# Designing a minibinder against a VanZ-like protein

The target is a VanZ-like domain-containing protein from Desulfobacterales.

Target sequence: MKRSLQYFFYYWFPVGLYGLLIFLLSSGPIPEGGPEFFQADKVAHFFIFAGLGALCLRTLNTTALGNKVLAVLLLSMVLSSGYGISDEIHQYFIPSRNSDILDALADICGSIAGVLVYWRIFIFRRGN

Starting binder: MDEPLPRSFRAMFRALEAVLKARKYAEEADENGSDPEKARRAIYDAHFALFEMVFVTAYLDAQQ

Here is the predicted structure of the unmutated complex.
């Protein structure tokens, strides 16, 4: 079915690829010497996981759960935040990587913000 | 519906390429002391490509 394949590559594939790319980027060594790298890292965590949250909501809203606004919002937040937490746990076992509570908080806050912003713009109250 | 896929796939391939480049340069800098500033720039470029991927996929796609 052409439409089933289009739906998969249109909705699910971007989520899966984005998650994989986050993992690939977070699992490599950190180049030394950037004084702004510390603060930029927190901002990057926030916006990267805001993107994941938005993609999760975008995709889950097309499923049967899309009829249940609260369920789809919460599931999107949990999946994105959970992936961020698991990514920080993974980084904990890489000694050259920093893994601290502020990174996990940025992942969670970003995930929530991304879900809420996407919902506000594209799902909540069409036409203000 | 069918038309947004080419833009999304271009953004996704750019993000994939940027992330793989960032990993390659970071690993080279770690392993043999190669230019760490090149690695840092590639990492920034990868983050920007990921942001672009989300924007193209989620924003342009969600235009109803």
């Amino acid at each position: 079915m052409k439409r089933s394949l289009q739906y998969f590559f249109y909705y699910w594939f971007p989520v899966g690829l984005y998650g994989l790319l986050i993992f690939l980027l977070s699992s490599g060594p950190i180049p030394e010497g950037g004084p702004e790298f510390f603060q930029a890292d927190k901002v990057a965590h926030f916006f990267i996981f805001a993107g994941l949250g938005a993609l999760c909501l975008r995709t889950l809203n097309t499923t049967a759960l899309g009829n249940k606004v609260l369920a789809v919002l919460l599931l999107s937040m949990v999946l994105s935040s959970g992936y961020g937490i698991s990514d920080e746990i993974h980084q904990y076992f890489i000694p050259s990587r920093n893994s601290d509570i502020l990174d996990a908080l940025a992942d969670i806050c970003g995930s929530i913000a991304g879900v809420l912003v996407y919902w506000r713009i594209f799902i909540f109250r069409r036409g203000n | 519906m069918d038309e947004p896929l080419p833009r999304s796939f271009r953004a996704m391939f750019r993000a994939l390429e940027a992330v793989l480049k960032a990993r390659k340069y970071a690993e080279e800098a770690d392993e043999n002391g190669s230019d760490p500033e090149k690695a840092r720039r590639a990492i920034y470029d990868a983050h920007f490509a990921l942001f672009e991927m989300v924007f193209v996929t989620a924003y342009l796609d969600a235009q109803q």

Nothing here has been measured: every structure and every effect on binding is a model's prediction.

## Along the target's proline-rich loop

Is a binder with Arg40Tyr and His47Gln predicted to bind worse than the starting design, our first reference? No, it is about equivalent. Tyr40 keeps arginine's contacts with the target's Pro31 and Gly34, hydrogen-bonds to their backbones, and reaches Ile30 and Pro35. Gln47, however, only grazes the target's Leu25 and Ile48, where histidine rests firmly. Gain and loss may cancel, and neither swap is kept.

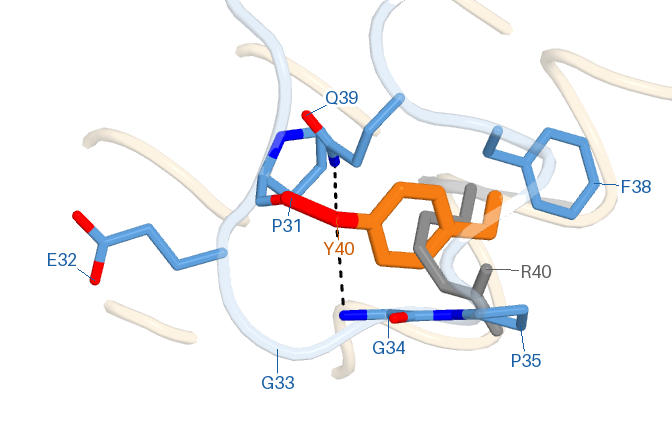
Arg40Tyr near target Pro31, Gly34 and Pro35, with the old side chain gray, the new one orange and the target's residues blue. These views use one predicted model apiece and draw its polar contacts as dashes; a bond that most other predictions lack is treated as absent in the text.

How do Arg23Met and Tyr59Leu look for binding? Unremarkable, with predicted binding about unchanged. Met23 still lies against the target's Leu24, but cannot make arginine's hydrogen bonds to that residue's backbone and to Ser27. Leu59 gives up tyrosine's contact with target Phe122. Those interactions seem dispensable here, and the reference stands.

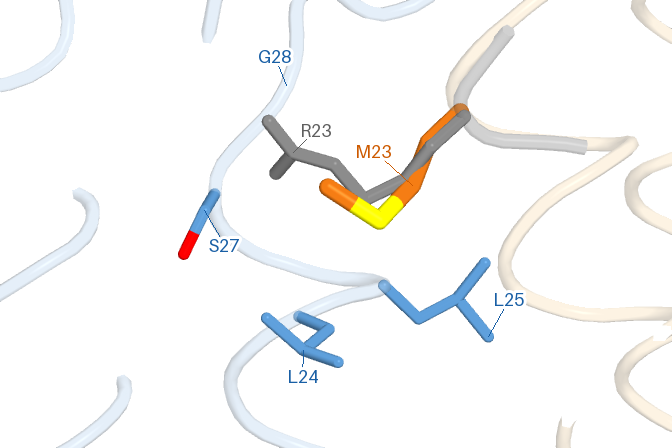
Arg23Met beside target Leu24, Leu25 and Ser27.

If the binder carried Ile43Leu and Tyr59Ala, would it lose its grip? No, the modelled grip stays about the same. Leu43 keeps the target's Pro31 and adds Leu25, while Ala59 makes no lasting contact. For a second time, removing the ring at binder position 59 has no evident cost. Neither swap goes forward.

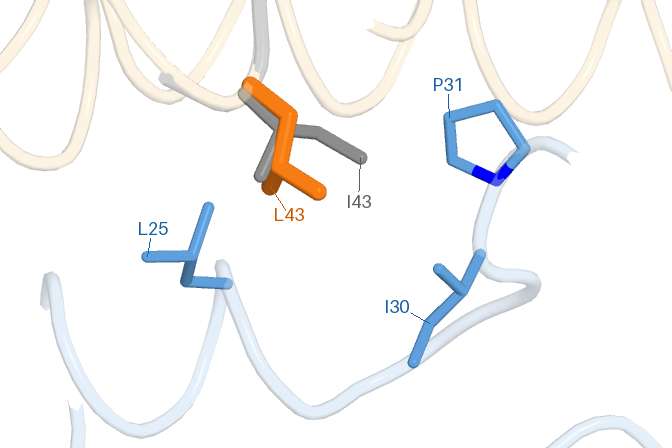
Ile43Leu among target Leu25, Ile30 and Pro31.

## Around the ends of the binder's helices

In which direction do Val54Lys and Thr57Trp shift affinity? Downward; predicted affinity drops, and the reference stays. In the binder's second helix, Val54 nestles against the target's Tyr18 and Gly51, whereas Lys54 loses Tyr18 and brings a charge into largely nonpolar surroundings. Trp57 reaches target Tyr10, but gives up Leu55 and the backbone hydrogen bond to Arg58. Charge or bulk could be responsible, and this trial cannot separate them.

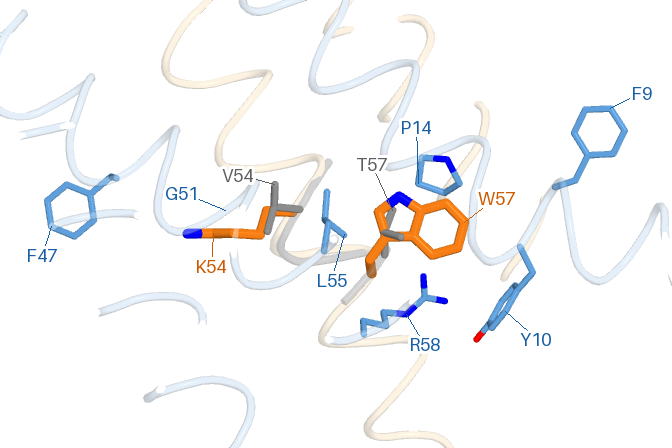
Thr57Trp and Val54Lys near target Tyr10, Pro14, Gly51, Leu55 and Arg58.

Were the binder to carry Pro36Leu and Ala62Val, how would it fare? Likely on par with the reference, which remains in place. Leu36 settles against the target's Pro31, which proline only brushes. At the far end of the same helix, Val62 makes less contact with target Phe122 than alanine does, so a larger side chain need not mean closer packing.

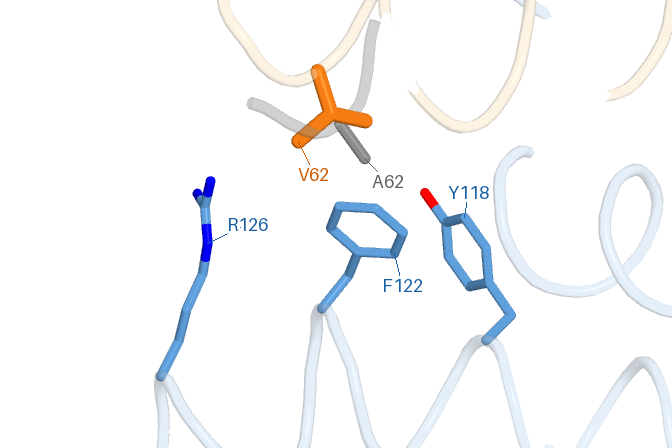
Ala62Val near target Tyr118, Phe122 and Arg126.

Is the variant with Leu5Ala and Asp61Gln expected to bind worse? No, it is roughly equivalent, and is set aside. Ala5 meets the target's Tyr10, where leucine has no stable contact. Gln61 also rests on Tyr10, and replaces aspartate's salt bridge to target Arg58 with a hydrogen bond. The new packing may offset the lost pairing of charges.

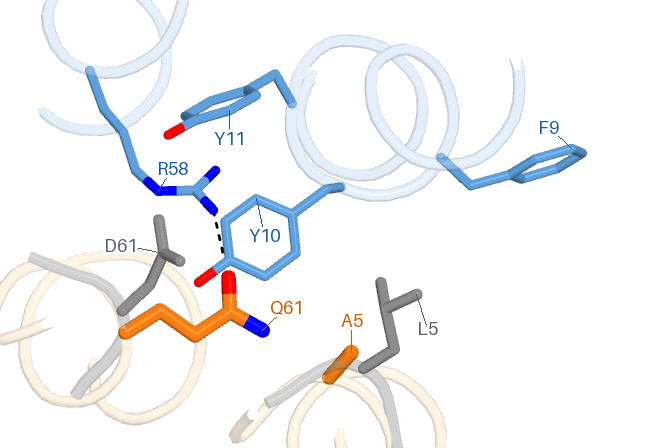
Asp61Gln and Leu5Ala around target Phe9, Tyr10 and Arg58.

How do Leu5Asp and Ala39Ile look? Poor; predicted binding deteriorates, and both are dropped. Binder position 5 has no lasting contact before or after. Ala39 sits against the target's Pro31, but Ile39 does not, perhaps because a branched side chain fits badly there. The contacts change too little to explain the result with confidence.

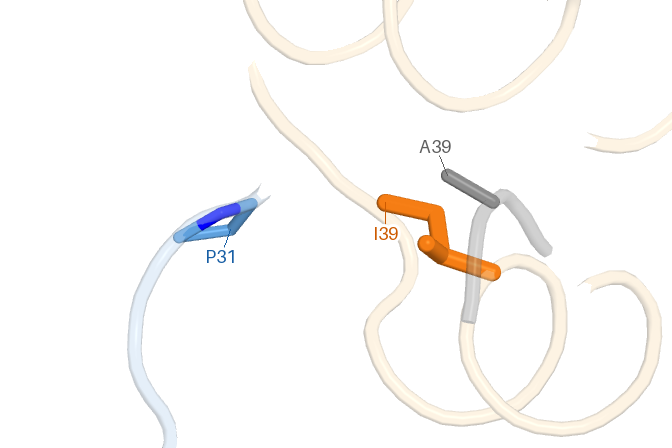
Ala39Ile beside target Pro31.

## The face of the binder's first helix

With Leu16Glu and Val19Arg, would the binder lose its grip? Yes, its predicted grip loosens drastically, so the reference holds. Leu16 lies on the target's Leu21, and Val19 on Leu21, Leu24 and Leu25. After the swaps, the model cannot place the binder reliably at all. Burying charged groups against leucines strips away their water without offering a polar partner, a plausible cause, though we cannot divide the blame between the swaps.

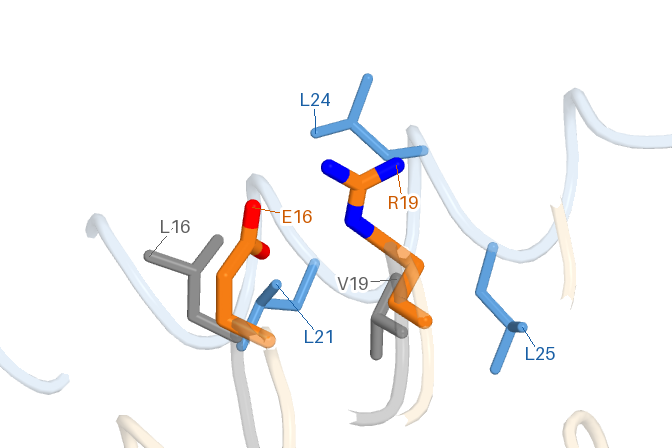
Val19Arg and Leu16Glu with target Leu21, Leu24 and Leu25.

Which way do Met12Gln and Asp30Tyr move affinity? Upward; affinity likely rises, and this variant becomes the reference. Gln12 keeps methionine's contacts with the target's Pro14 and Leu17, losing Phe13. Tyr30 retains Pro29 and extends to Ser96. Nearby, the binder's Arg23 shifts its hydrogen bonding from target Leu24 and Ser27 toward the backbone of Leu25. An aromatic ring suits a proline surface and may account for the gain, but neither swap is tested alone.

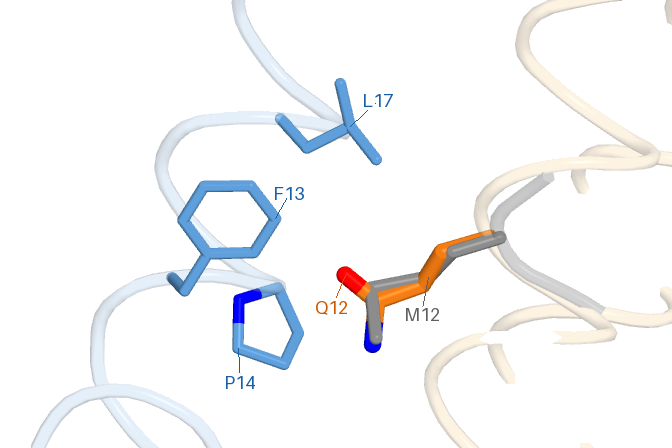
Met12Gln beside target Phe13, Pro14 and Leu17.

How would a binder with Gln12Gly and Ala26Leu fare against this new reference? Likely on par, so nothing is carried forward. Gly12 gives up the target's Pro14 and only skims Leu17 and Leu21. Leu26 finds target Ile30, where alanine merely brushes Pro29 and Pro31. Either Gln12 contributes little or the leucine makes up for its loss.

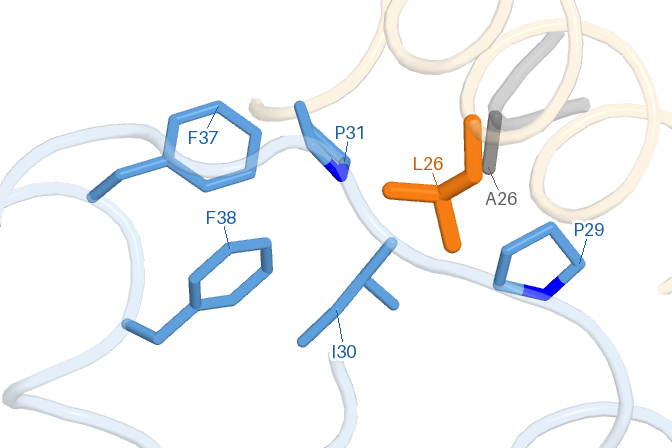
Ala26Leu near target Pro29, Ile30 and Pro31.

Is the variant with Arg23Leu and Val54Met predicted to bind worse? Yes, far worse, and it is discarded. The binder adopts a different pose. Leu23 hardly reaches the target's Leu20 and Leu24, and arginine's backbone hydrogen bonds to Leu25 and Pro29 are gone. Met54 leaves target Tyr18 and Gly51 for Ala54, Arg58 and Tyr118, keeping Leu55. Since methionine is tolerated at binder position 23 in an earlier trial, suspicion leans toward position 54, where both longer replacements lose Tyr18.

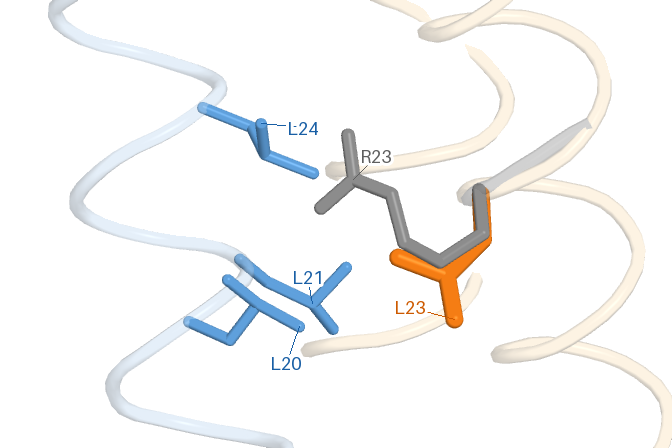
Arg23Leu near target Leu20, Leu21 and Leu24, with the old binder laid onto the new pose.

## At the two ends of the interface

How do Tyr30Asp and Asp61Glu look for binding? Poor; modelled binding weakens, and the reference is unchanged. Returning to Asp30 keeps the target's Pro29 but forfeits Ser96. In this reference, Asp61 forms a salt bridge with target Arg58 and hydrogen-bonds to Tyr10, Tyr118 and, through backbone, Arg126. Glu61 has the same charge, yet retains only a faint touch on Tyr10. Its extra carbon may misplace the carboxylate, although losing Tyr30 could explain the decline too.

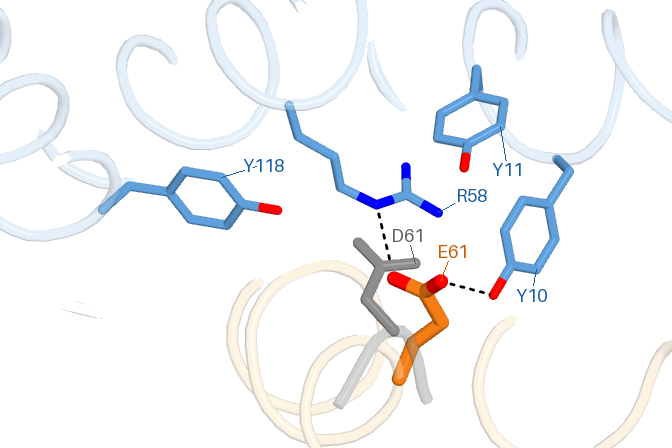
Asp61Glu among target Tyr10, Arg58 and Tyr118.

Would Thr57Ile and Leu60Ile loosen the binder's grip? No, the predicted grip tightens, and this variant becomes the reference. Ile57 keeps threonine's contacts with the target's Leu55 and Arg58 and adds Pro14. It branches as threonine does but has no hydroxyl, which probably suits this mostly nonpolar pocket. Ile60 rests against target Tyr10, which leucine only grazes. Both improve the packing, so the credit belongs to the pair.

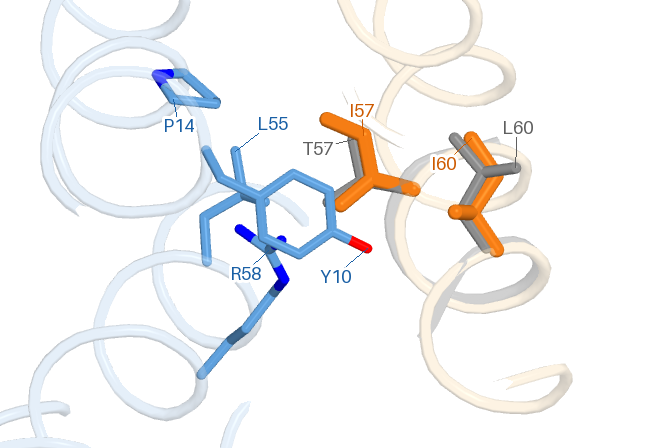
Thr57Ile and Leu60Ile with target Tyr10, Pro14, Leu55 and Arg58.

In which direction do Asp2Pro and Arg40Tyr shift affinity? Downward, by prediction, so neither is kept. Binder position 2 stays clear of the target, though neighbouring Pro4 loses its contact with target Tyr10. Tyr40 keeps the target's Pro31 but lacks arginine's hydrogen bond to the backbone of Glu32, and the extra loop contacts of the first trial do not reappear. The same swap can sit differently in a different background, and either change could be costly here.

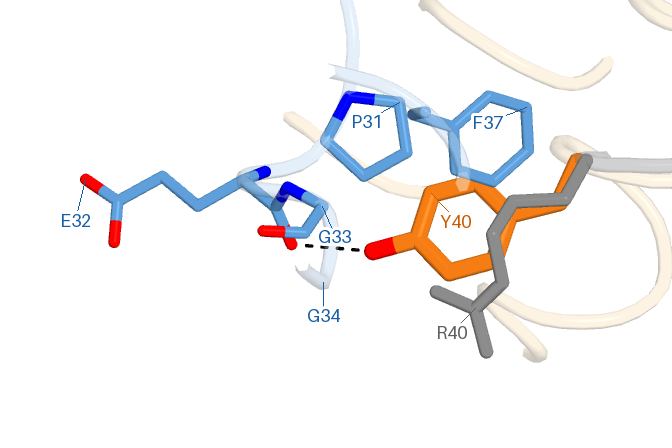
Arg40Tyr beside target Pro31, Glu32 and Gly34.

Were the binder to carry Leu5Phe and Asp61Asn, how would it fare? Likely worse than the reference, which stays. Phe5 keeps leucine's contacts with the target's Phe9 and Tyr10 and adds Gln6. Asn61 still hydrogen-bonds to Tyr10, Arg58 and Tyr118, but being neutral cannot form the salt bridge. That loss may matter in this background, yet neutral glutamine is tolerated in the starting design, so the phenylalanine also remains a suspect.

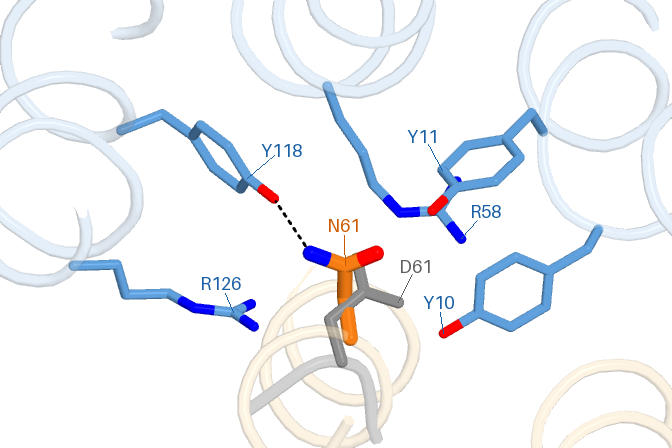
Asp61Asn among target Tyr10, Arg58, Tyr118 and Arg126.

Is the variant with Gln12Glu and Ala26Glu expected to bind worse? Yes, it is worse, and is left behind. Glu26 gains packing on the target's Gly28 and Pro29 and a salt bridge to Arg97. Glu12 keeps glutamine's contacts, but now holds a charge against nonpolar Pro14 and Leu17, and the binder's Pro4 and Leu5 come away from target Tyr10. Those costs may outweigh the new salt bridge.

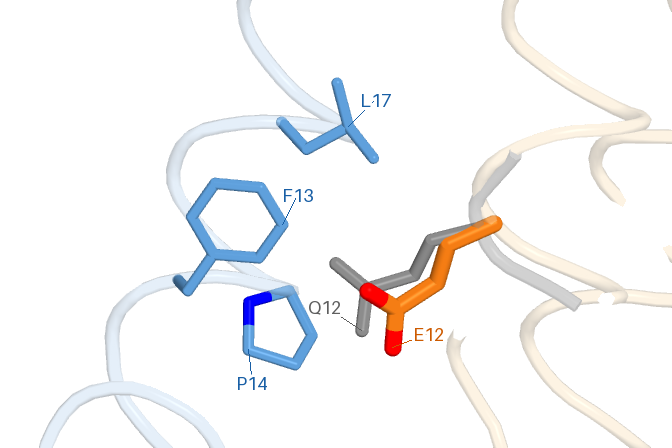
Gln12Glu beside target Phe13, Pro14 and Leu17.

How do Ala22Gly and Ala62Gly look for binding? Poor; predicted binding falls, and the reference holds. Gly22 loses alanine's light touch on the target's Leu25, and Gly62 only brushes Phe122. Valine at binder position 62 weakens that same contact without evident harm, so contacts alone are an unconvincing explanation. Glycine's tendency to destabilize helices may be the better one.

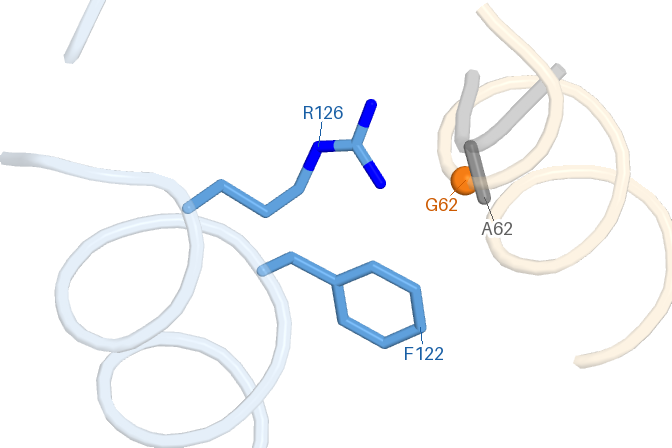
Ala62Gly near target Phe122 and Arg126.

## The interface as a whole

The best design carries Met12Gln, Asp30Tyr, Thr57Ile and Leu60Ile. It is predicted to bind far better than the starting design, with a confidently modelled interface.

Final binder: MDEPLPRSFRAQFRALEAVLKARKYAEEAYENGSDPEKARRAIYDAHFALFEMVFVIAYIDAQQ

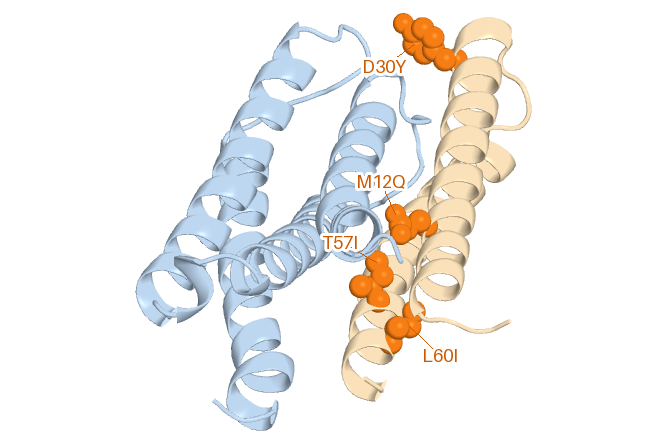
The whole final complex, with the target pale blue, the binder pale orange and the side chains that differ from the start as orange spheres.

So what does this target want? The predictions favor a nonpolar centre, with the binder's Leu16, Val19 and Leu50 covering the target's Leu21 and its neighbours, and a compact Val54 against target Tyr18, Gly51 and Leu55. Beside these, they favor isoleucines at binder positions 57 and 60, which together meet target Pro14, Leu55 and Tyr10.

At one end, the binder's Asp61 is well placed to pair with target Arg58 and hydrogen-bond to Tyr10 and Tyr118. At the other, the predictions favor Tyr30 on target Pro29 and Ser96, adopted together with a neutral Gln12, and keeping small Ala39 against Pro31. The binder's Arg23 and Arg40 supply hydrogen bonds to the target's backbone, though both can be replaced in the starting design.

Because every swap comes paired, the cautions are inferences too. The predictions argue against charges at binder positions 12, 16, 19 and 54, longer side chains at 54, and glycines at 22 and 62 together. They also suggest that a new salt bridge is a poor bargain if it comes with a charge on this target's nonpolar face.